# Reshaping a helical minibinder against a phasin domain

The target was a phasin domain-containing protein from Aurantimonadaceae, possibly a single domain of it: MNMYADAGQAGKEAMDNFIKSVSTVTKGFQQIAAETGEFTKRNYETSTKLLEELAQTRTPDKAIELQSAYAKSFYEAWMSQATKIGELYTNIARESFKPLETNMNKAASYAQDSVQQAA

The starting binder was 70 residues long: SRREREIIEVYRSPVRELLRFAREVRDEVERNGGDSPESEFLLFLAQPAIPAGLFFLRFFLISALRSANN

The two are predicted to dock like this:
Amino acid sequence: MNMYADAGQAGKEAMDNFIKSVSTVTKGFQQIAAETGEFTKRNYETSTKLLEELAQTRTPDKAIELQSAYAKSFYEAWMSQATKIGELYTNIARESFKPLETNMNKAASYAQDSVQQAA
Amino acid sequence: SRREREIIEVYRSPVRELLRFAREVRDEVERNGGDSPESEFLLFLAQPAIPAGLFFLRFFLISALRSANN
């Protein structure tokens, strides 16, 4: 390959990889939004069911028991959701970084070739 | 049971109000088609109100029972 064809191909590949990173981030945030929406729906349904049970409760001890069970379930759901969202963010970062890493490796390769040629 | 029954009856009124709010949100979501962007926004806005109300009601109930023991 001649030097101009190599530079043109490298520039095209760098742009393509940048676009892949942007696309990966966009799709990742769409997935996070969908997951958040489902989590919100489940929380709402669970809370409404608890309220229905509390409205029928006639003893304070049972009301406290129901609320304590709900609090435990809510905490567990929140921790599960936080873990799931954290994994999604980590995956987005990892997958979006791969095309950028390729660009950096190619830039380093060009810098190395340039030094060797000058030497 | 006498003070406790009075406390639980006072407690049930705000529980019913919060339940009525939750049912109004559900009815509005169903009118908007359930899975539409408007429905998701309503659920998102209503989500923190219900746990916040439940925390307040739990605090109220426990405090009232502790006062009854004094």

The site spanned two helical stretches of the target and the loop between them, Thr57 to Thr59. It offered nonpolar surface at Tyr44, Leu51, Ile64, Tyr70 and Phe74, with polar groups at Lys41, Glu52 and Gln67. The binder laid two helices against it.

Nothing was tested at the bench: all structures and effects on binding were predictions. A script made each mutant by swapping binder residues in the best design so far, which we will call the reference.

## The target loop and the helix beyond it

We began with Glu4→Asp/Leu61→Phe. Binder Glu4 only grazed target Pro60, while Leu61 rested on target Ile64. The calculation strongly disfavored the pair, and the start remained the reference. The mutant could not be placed reliably, leaving no contacts to explain why.

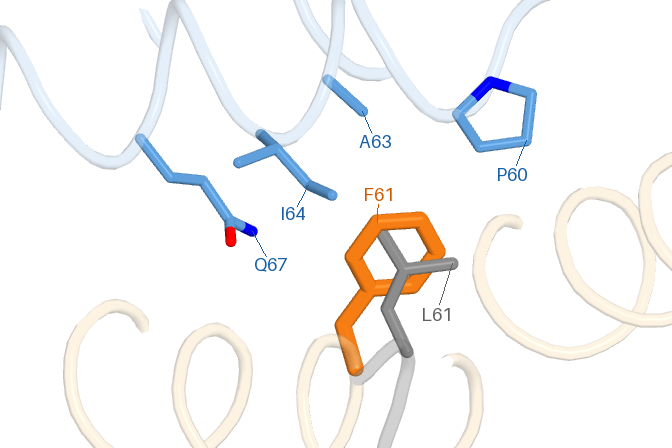
Leu61→Phe, with the old side chain in gray, the new one in orange, and target Pro60, Ala63, Ile64 and Gln67 in blue. Dashes in these pictures mark polar contacts in a single prediction; the discussion ignores those that don't recur across predictions.

Next came Ile8→Phe/Ile62→Thr. Binder Ile8 lay against target Arg58, Thr59 and Pro60, and Ile62 against target Ile64. Predicted affinity increased, making this the reference. Phe8 kept its predecessor's partners and added target Thr57 and Ala63, while Thr62 stayed on Ile64. Broader coverage of the loop by the ring was a plausible cause, though neither swap was tried alone.

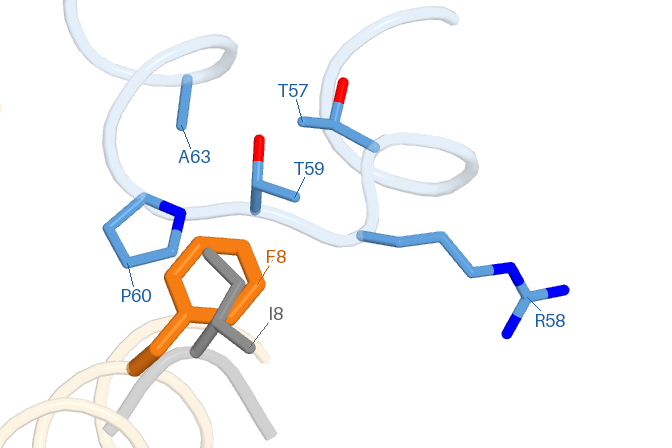
Ile8→Phe beside target Thr57, Arg58, Thr59, Pro60 and Ala63.

Tyr11→Phe/Phe55→Trp changed two aromatics. The tyrosine hydrogen-bonded to target Gln67, and the phenylalanine touched target Tyr70, Ala71 and Phe74. This mutant was expected to hurt badly and was dropped. No trustworthy complex emerged, so the missing hydroxyl and the bulkier ring both remained suspects.

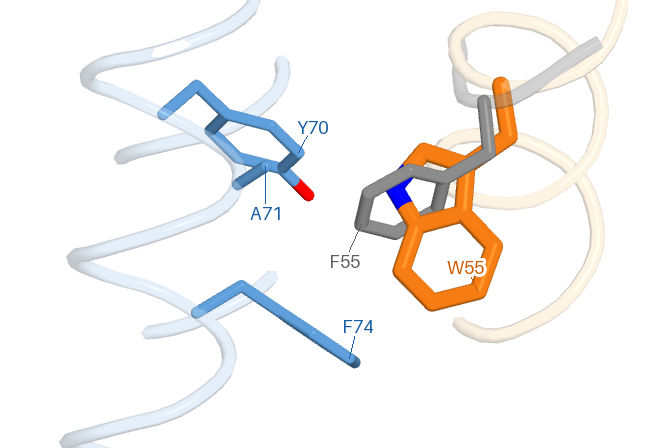
Phe55→Trp with target Tyr70, Ala71 and Phe74.

## Across the target's two helices

Pro51→Gln replaced a proline in the binder's second helix that leaned on target Phe74. The calculation favored it, and it became the reference. Gln51 kept that contact and hydrogen-bonded to target Tyr70. The bond may have contributed, but so may simply removing proline, which cannot donate the backbone hydrogen bond a helix normally uses.

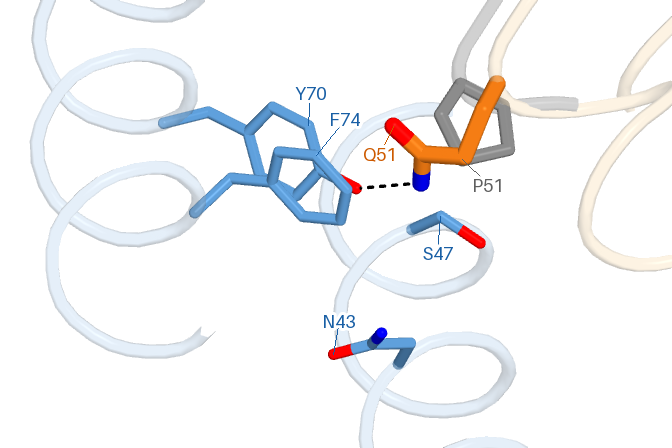
Pro51→Gln among target Asn43, Ser47, Tyr70 and Phe74.

In the binder's first helix, Arg23→Asn replaced a salt-bridge partner of target Glu52. Predicted affinity hardly moved, and the reference stood. Asn23 merely brushed target Tyr44 and Thr48, while binder Arg26 settled against Tyr44. The bridge seemed dispensable, perhaps because water competes well for such charges.

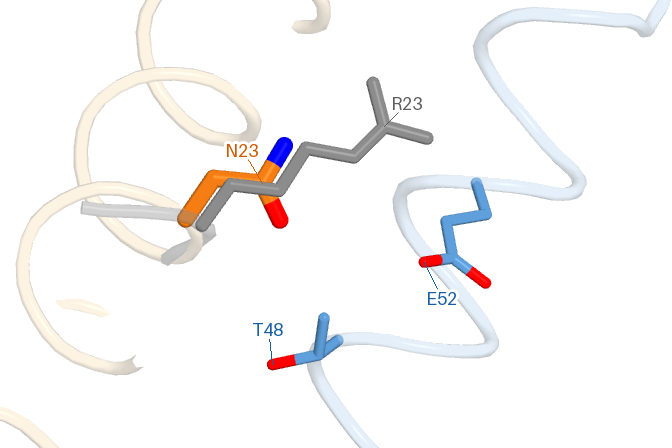
Arg23→Asn near target Thr48 and Glu52.

Then came Asn32→Leu/Gln47→Glu/Arg58→Tyr. Binder Asn32 had no lasting partner, Gln47 touched target Thr40, Asn43 and Tyr44, and the binder's Arg58 lay against target Gln67, with a backbone hydrogen bond to it. The trio was expected to help, and all three were carried forward. Leu32 stayed clear of the target, Glu47 kept the same neighbors, and Tyr58 covered target Gln67 and Ser68, hydrogen-bonding to the serine. That ring might have fitted this polar patch well, but its share of the gain could not be separated.

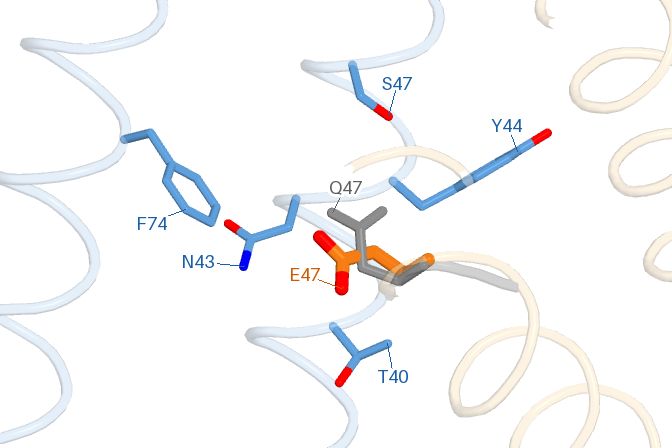
Gln47→Glu with target Thr40, Asn43, Tyr44, Ser47 and Phe74.

## Around target Gln67

In Tyr11→Phe/Leu65→Glu, the tyrosine had been touching target Ala63 and bonding to Gln67, while the leucine skimmed target Pro60 and Ile64. Predicted affinity decreased sharply, so neither swap was kept. Phe11 scarcely reached the tyrosine's partners. Glu65 pressed against Pro60 and Ile64 but sat near target Asp61. The lost hydrogen bond, repulsion between the acids, or both could have been responsible.

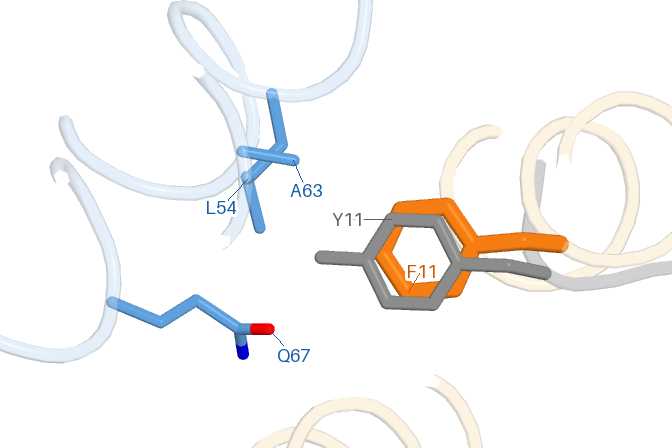
Tyr11→Phe beside target Leu54, Ala63 and Gln67.

Tyr11→Leu/Ala22→Met changed the same tyrosine along with an alanine that sat against target Thr48 and made a backbone hydrogen bond to target Tyr44. It was heavily disfavored by the calculation and set aside. With no dependable placement, we could only guess: leucine could not replace the hydroxyl, and methionine may have crowded a close approach between helices.

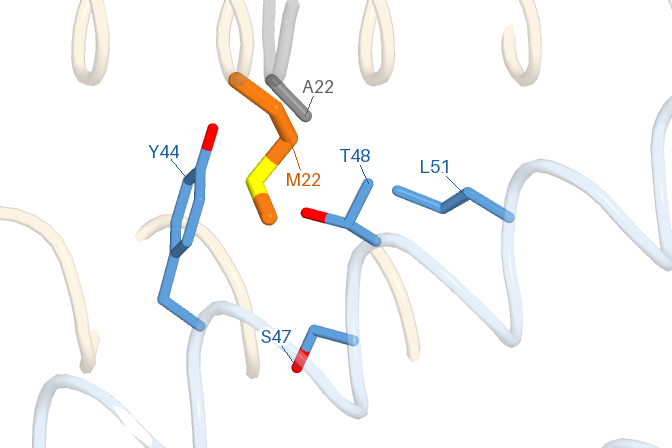
Ala22→Met with target Tyr44, Ser47, Thr48 and Leu51.

Ala22→Val/Gln51→Lys/Tyr58→Thr altered that alanine, the glutamine on target Tyr70 and Phe74, and the tyrosine on target Gln67 and Ser68. A large decrease in predicted affinity left the reference in place. Yet Val22 touched target Tyr44, Thr48 and Leu51, Lys51 hydrogen-bonded to target Ser47 and Tyr70, and Thr58 bonded to Gln67. New contacts were thus no guarantee. Possible costs included the lost ring and the arrival of valine and threonine, whose branching near the backbone suits helices poorly.

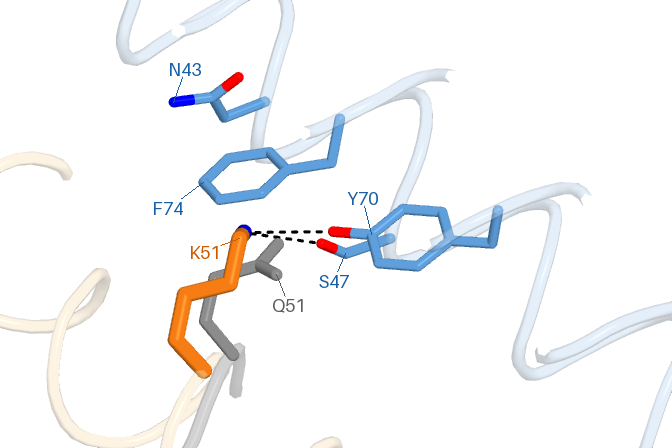
Gln51→Lys among target Asn43, Ser47, Tyr70 and Phe74.

Tyr11→Glu changed only the residue on target Ala63 and Gln67. On its own it was expected to hurt severely, and tyrosine stayed. Glu11 made just a glancing contact with Gln67, and binder Leu54 lost its backbone hydrogen bond to that same residue. This suggested that polarity was not enough, and that tyrosine's ring mattered for packing and for positioning its hydroxyl.

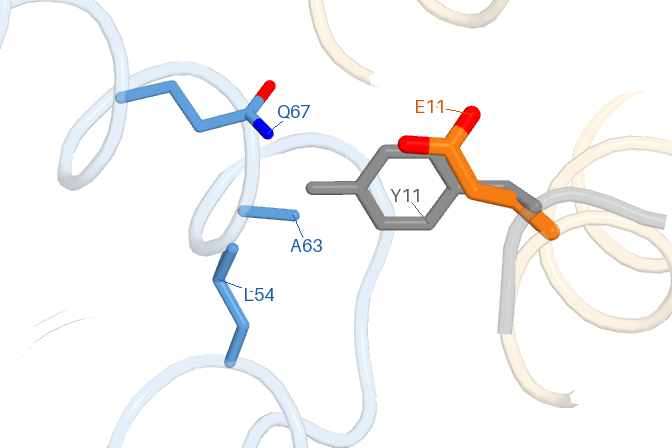
Tyr11→Glu beside target Leu54, Ala63 and Gln67.

## The target helix from Thr40 to Leu51, and the periphery

Leu43→Ala shortened a binder side chain lying across target Lys41 and Tyr44. Predicted affinity decreased, so leucine was retained. Ala43 did no more than graze target Thr40. Alanine was probably too short to cover the tyrosine ring and the nonpolar stem of the lysine.

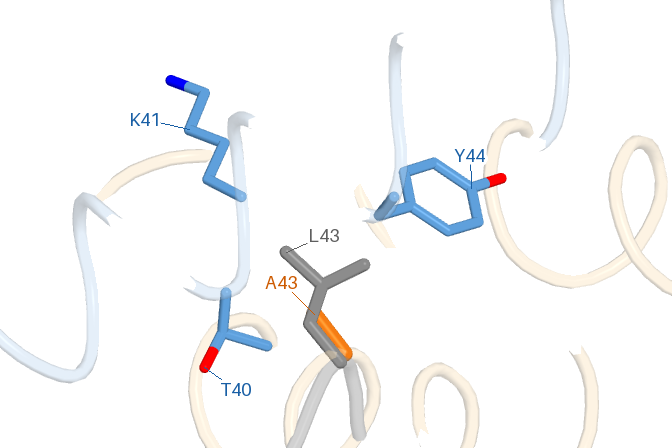
Leu43→Ala with target Thr40, Lys41 and Tyr44.

Leu18→Val trimmed another binder leucine, this one against target Leu51. The calculation was essentially indifferent, and the swap was not adopted. Val18 still reached Leu51, so a smaller hydrophobic group apparently sufficed.

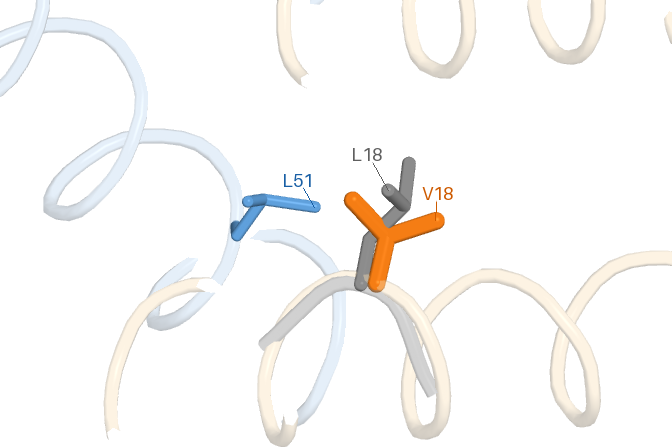
Leu18→Val next to target Leu51.

Ser13→Arg/Pro14→Gly involved two first-helix residues with no persistent target contact. It was expected neither to help nor to hurt, and the reference held. The replacements also stayed off the target, which likely explained the tolerance.

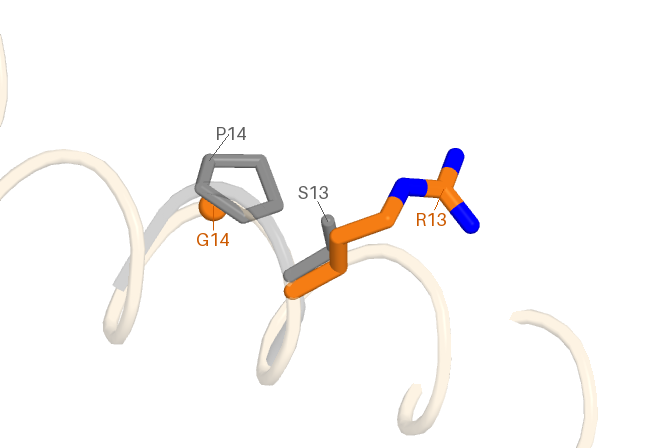
Ser13→Arg/Pro14→Gly, with no target residue near enough to draw.

In Gly34→Pro/Phe44→Ala/Gln51→His, the binder's loop glycine had brushed target Lys41, its Phe44 had brushed target Thr40, and its Gln51 had engaged target Tyr70 and Phe74. Predicted affinity stayed about level, and nothing was carried forward. The light contacts remained light, while His51 preserved the hydrogen bond to Tyr70 and the contact with Phe74, seemingly standing in for glutamine.

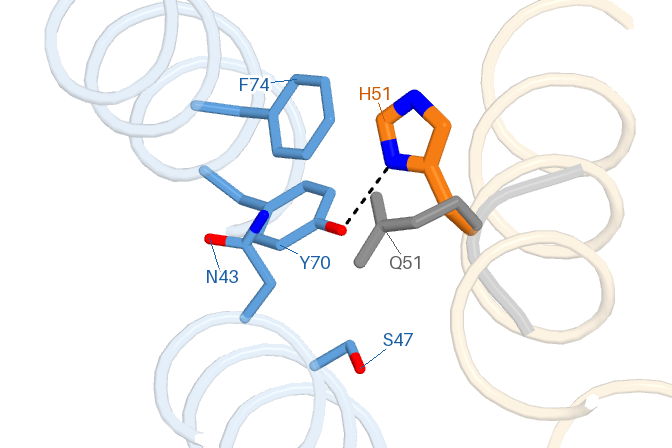
Gln51→His among target Asn43, Ser47, Tyr70 and Phe74.

Gly34→Asn revisited the loop position at the edge of target Lys41. The calculation showed no real preference, so glycine remained. Asn34 found no steady partner, consistent with a position that contributed little to the interface.

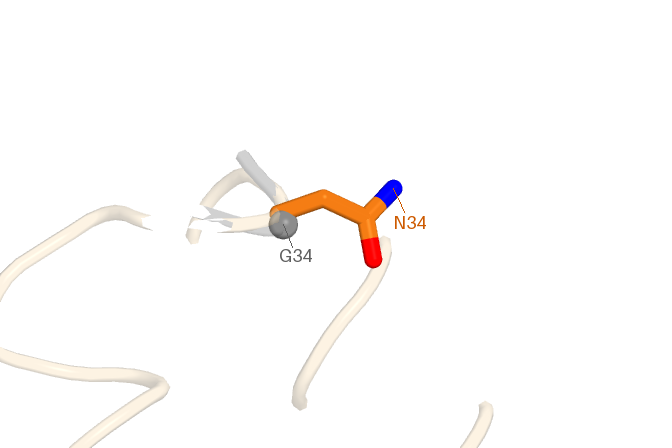
Gly34→Asn, with no target residue within drawing range.

## Around target Tyr70

Leu43→Met/Leu54→Tyr replaced two binder leucines. The first rested on target Lys41 and Tyr44; the second nestled among target Ser47, Leu50, Leu51 and Tyr70, with a backbone hydrogen bond to Gln67. Predicted affinity decreased steeply, and the mutant was discarded. Met43 kept its neighbors and added target Thr40, whereas Tyr54 gave up Ser47 and Leu51 and leaned on Gln67. A poor fit for the larger ring seemed likely, although methionine could not be cleared.

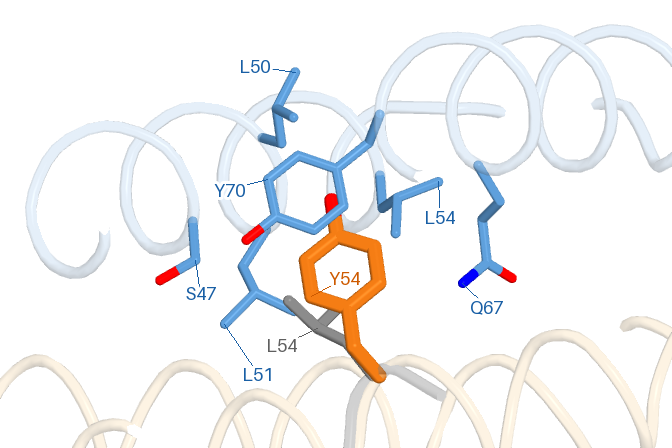
Binder Leu54→Tyr with target Ser47, Leu50, Leu51, Leu54, Gln67 and Tyr70.

Gln51→Met/Leu65→Ile exchanged the glutamine bonded to target Tyr70 and a leucine that skimmed target Pro60 and Ile64. Little change in affinity was predicted, and the reference was kept. Ile65 rested on Pro60, and Met51 touched target Phe74 without bonding to Tyr70. That hinted that the earlier gain at binder position 51 owed more to losing proline than to the hydrogen bond.

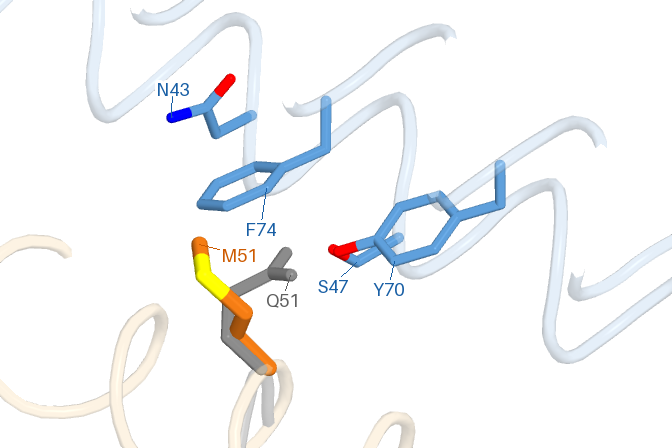
Gln51→Met among target Asn43, Ser47, Tyr70 and Phe74.

## The whole interface

The best design combined Ile8→Phe/Asn32→Leu/Gln47→Glu/Pro51→Gln/Arg58→Tyr/Ile62→Thr. The calculation strongly favored it over the start and modelled its interface with confidence.

Its sequence was: SRREREIFEVYRSPVRELLRFAREVRDEVERLGGDSPESEFLLFLAEPAIQAGLFFLYFFLTSALRSANN

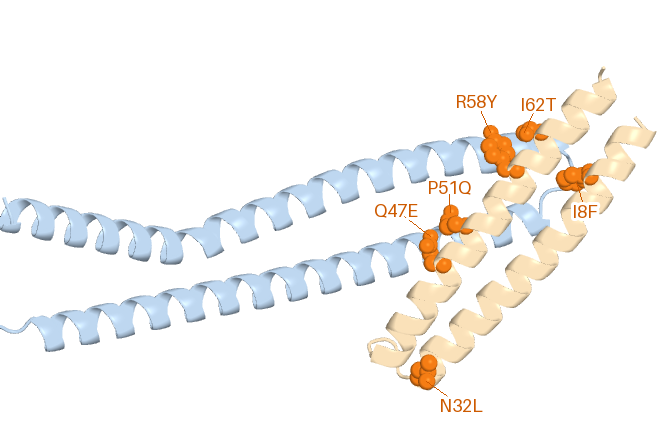
The final complex, with the target in pale blue, the binder in pale orange, and side chains that differ from the start as orange spheres.

So what did this target want? On the binder, the predictions favored Tyr11 reaching target Gln67 and Leu43 covering target Lys41 and Tyr44, each supported by a single swap. At position 51 they preferred glutamine to proline, with histidine and methionine tolerated in combined mutants. With less certainty, because the swaps came in groups, they favored Phe8 over the target loop, Tyr58 on target Gln67 and Ser68, a small Ala22, and Leu54 between the target helices. Binder positions 13, 14, 18, 23, 34 and 44 accepted the swaps tried.

The predictions argued against replacing binder Tyr11 or cutting Leu43 back to alanine. More tentatively, they also argued against extra bulk at binder positions 22, 54, 55 and 61, and against an acid beside target Asp61.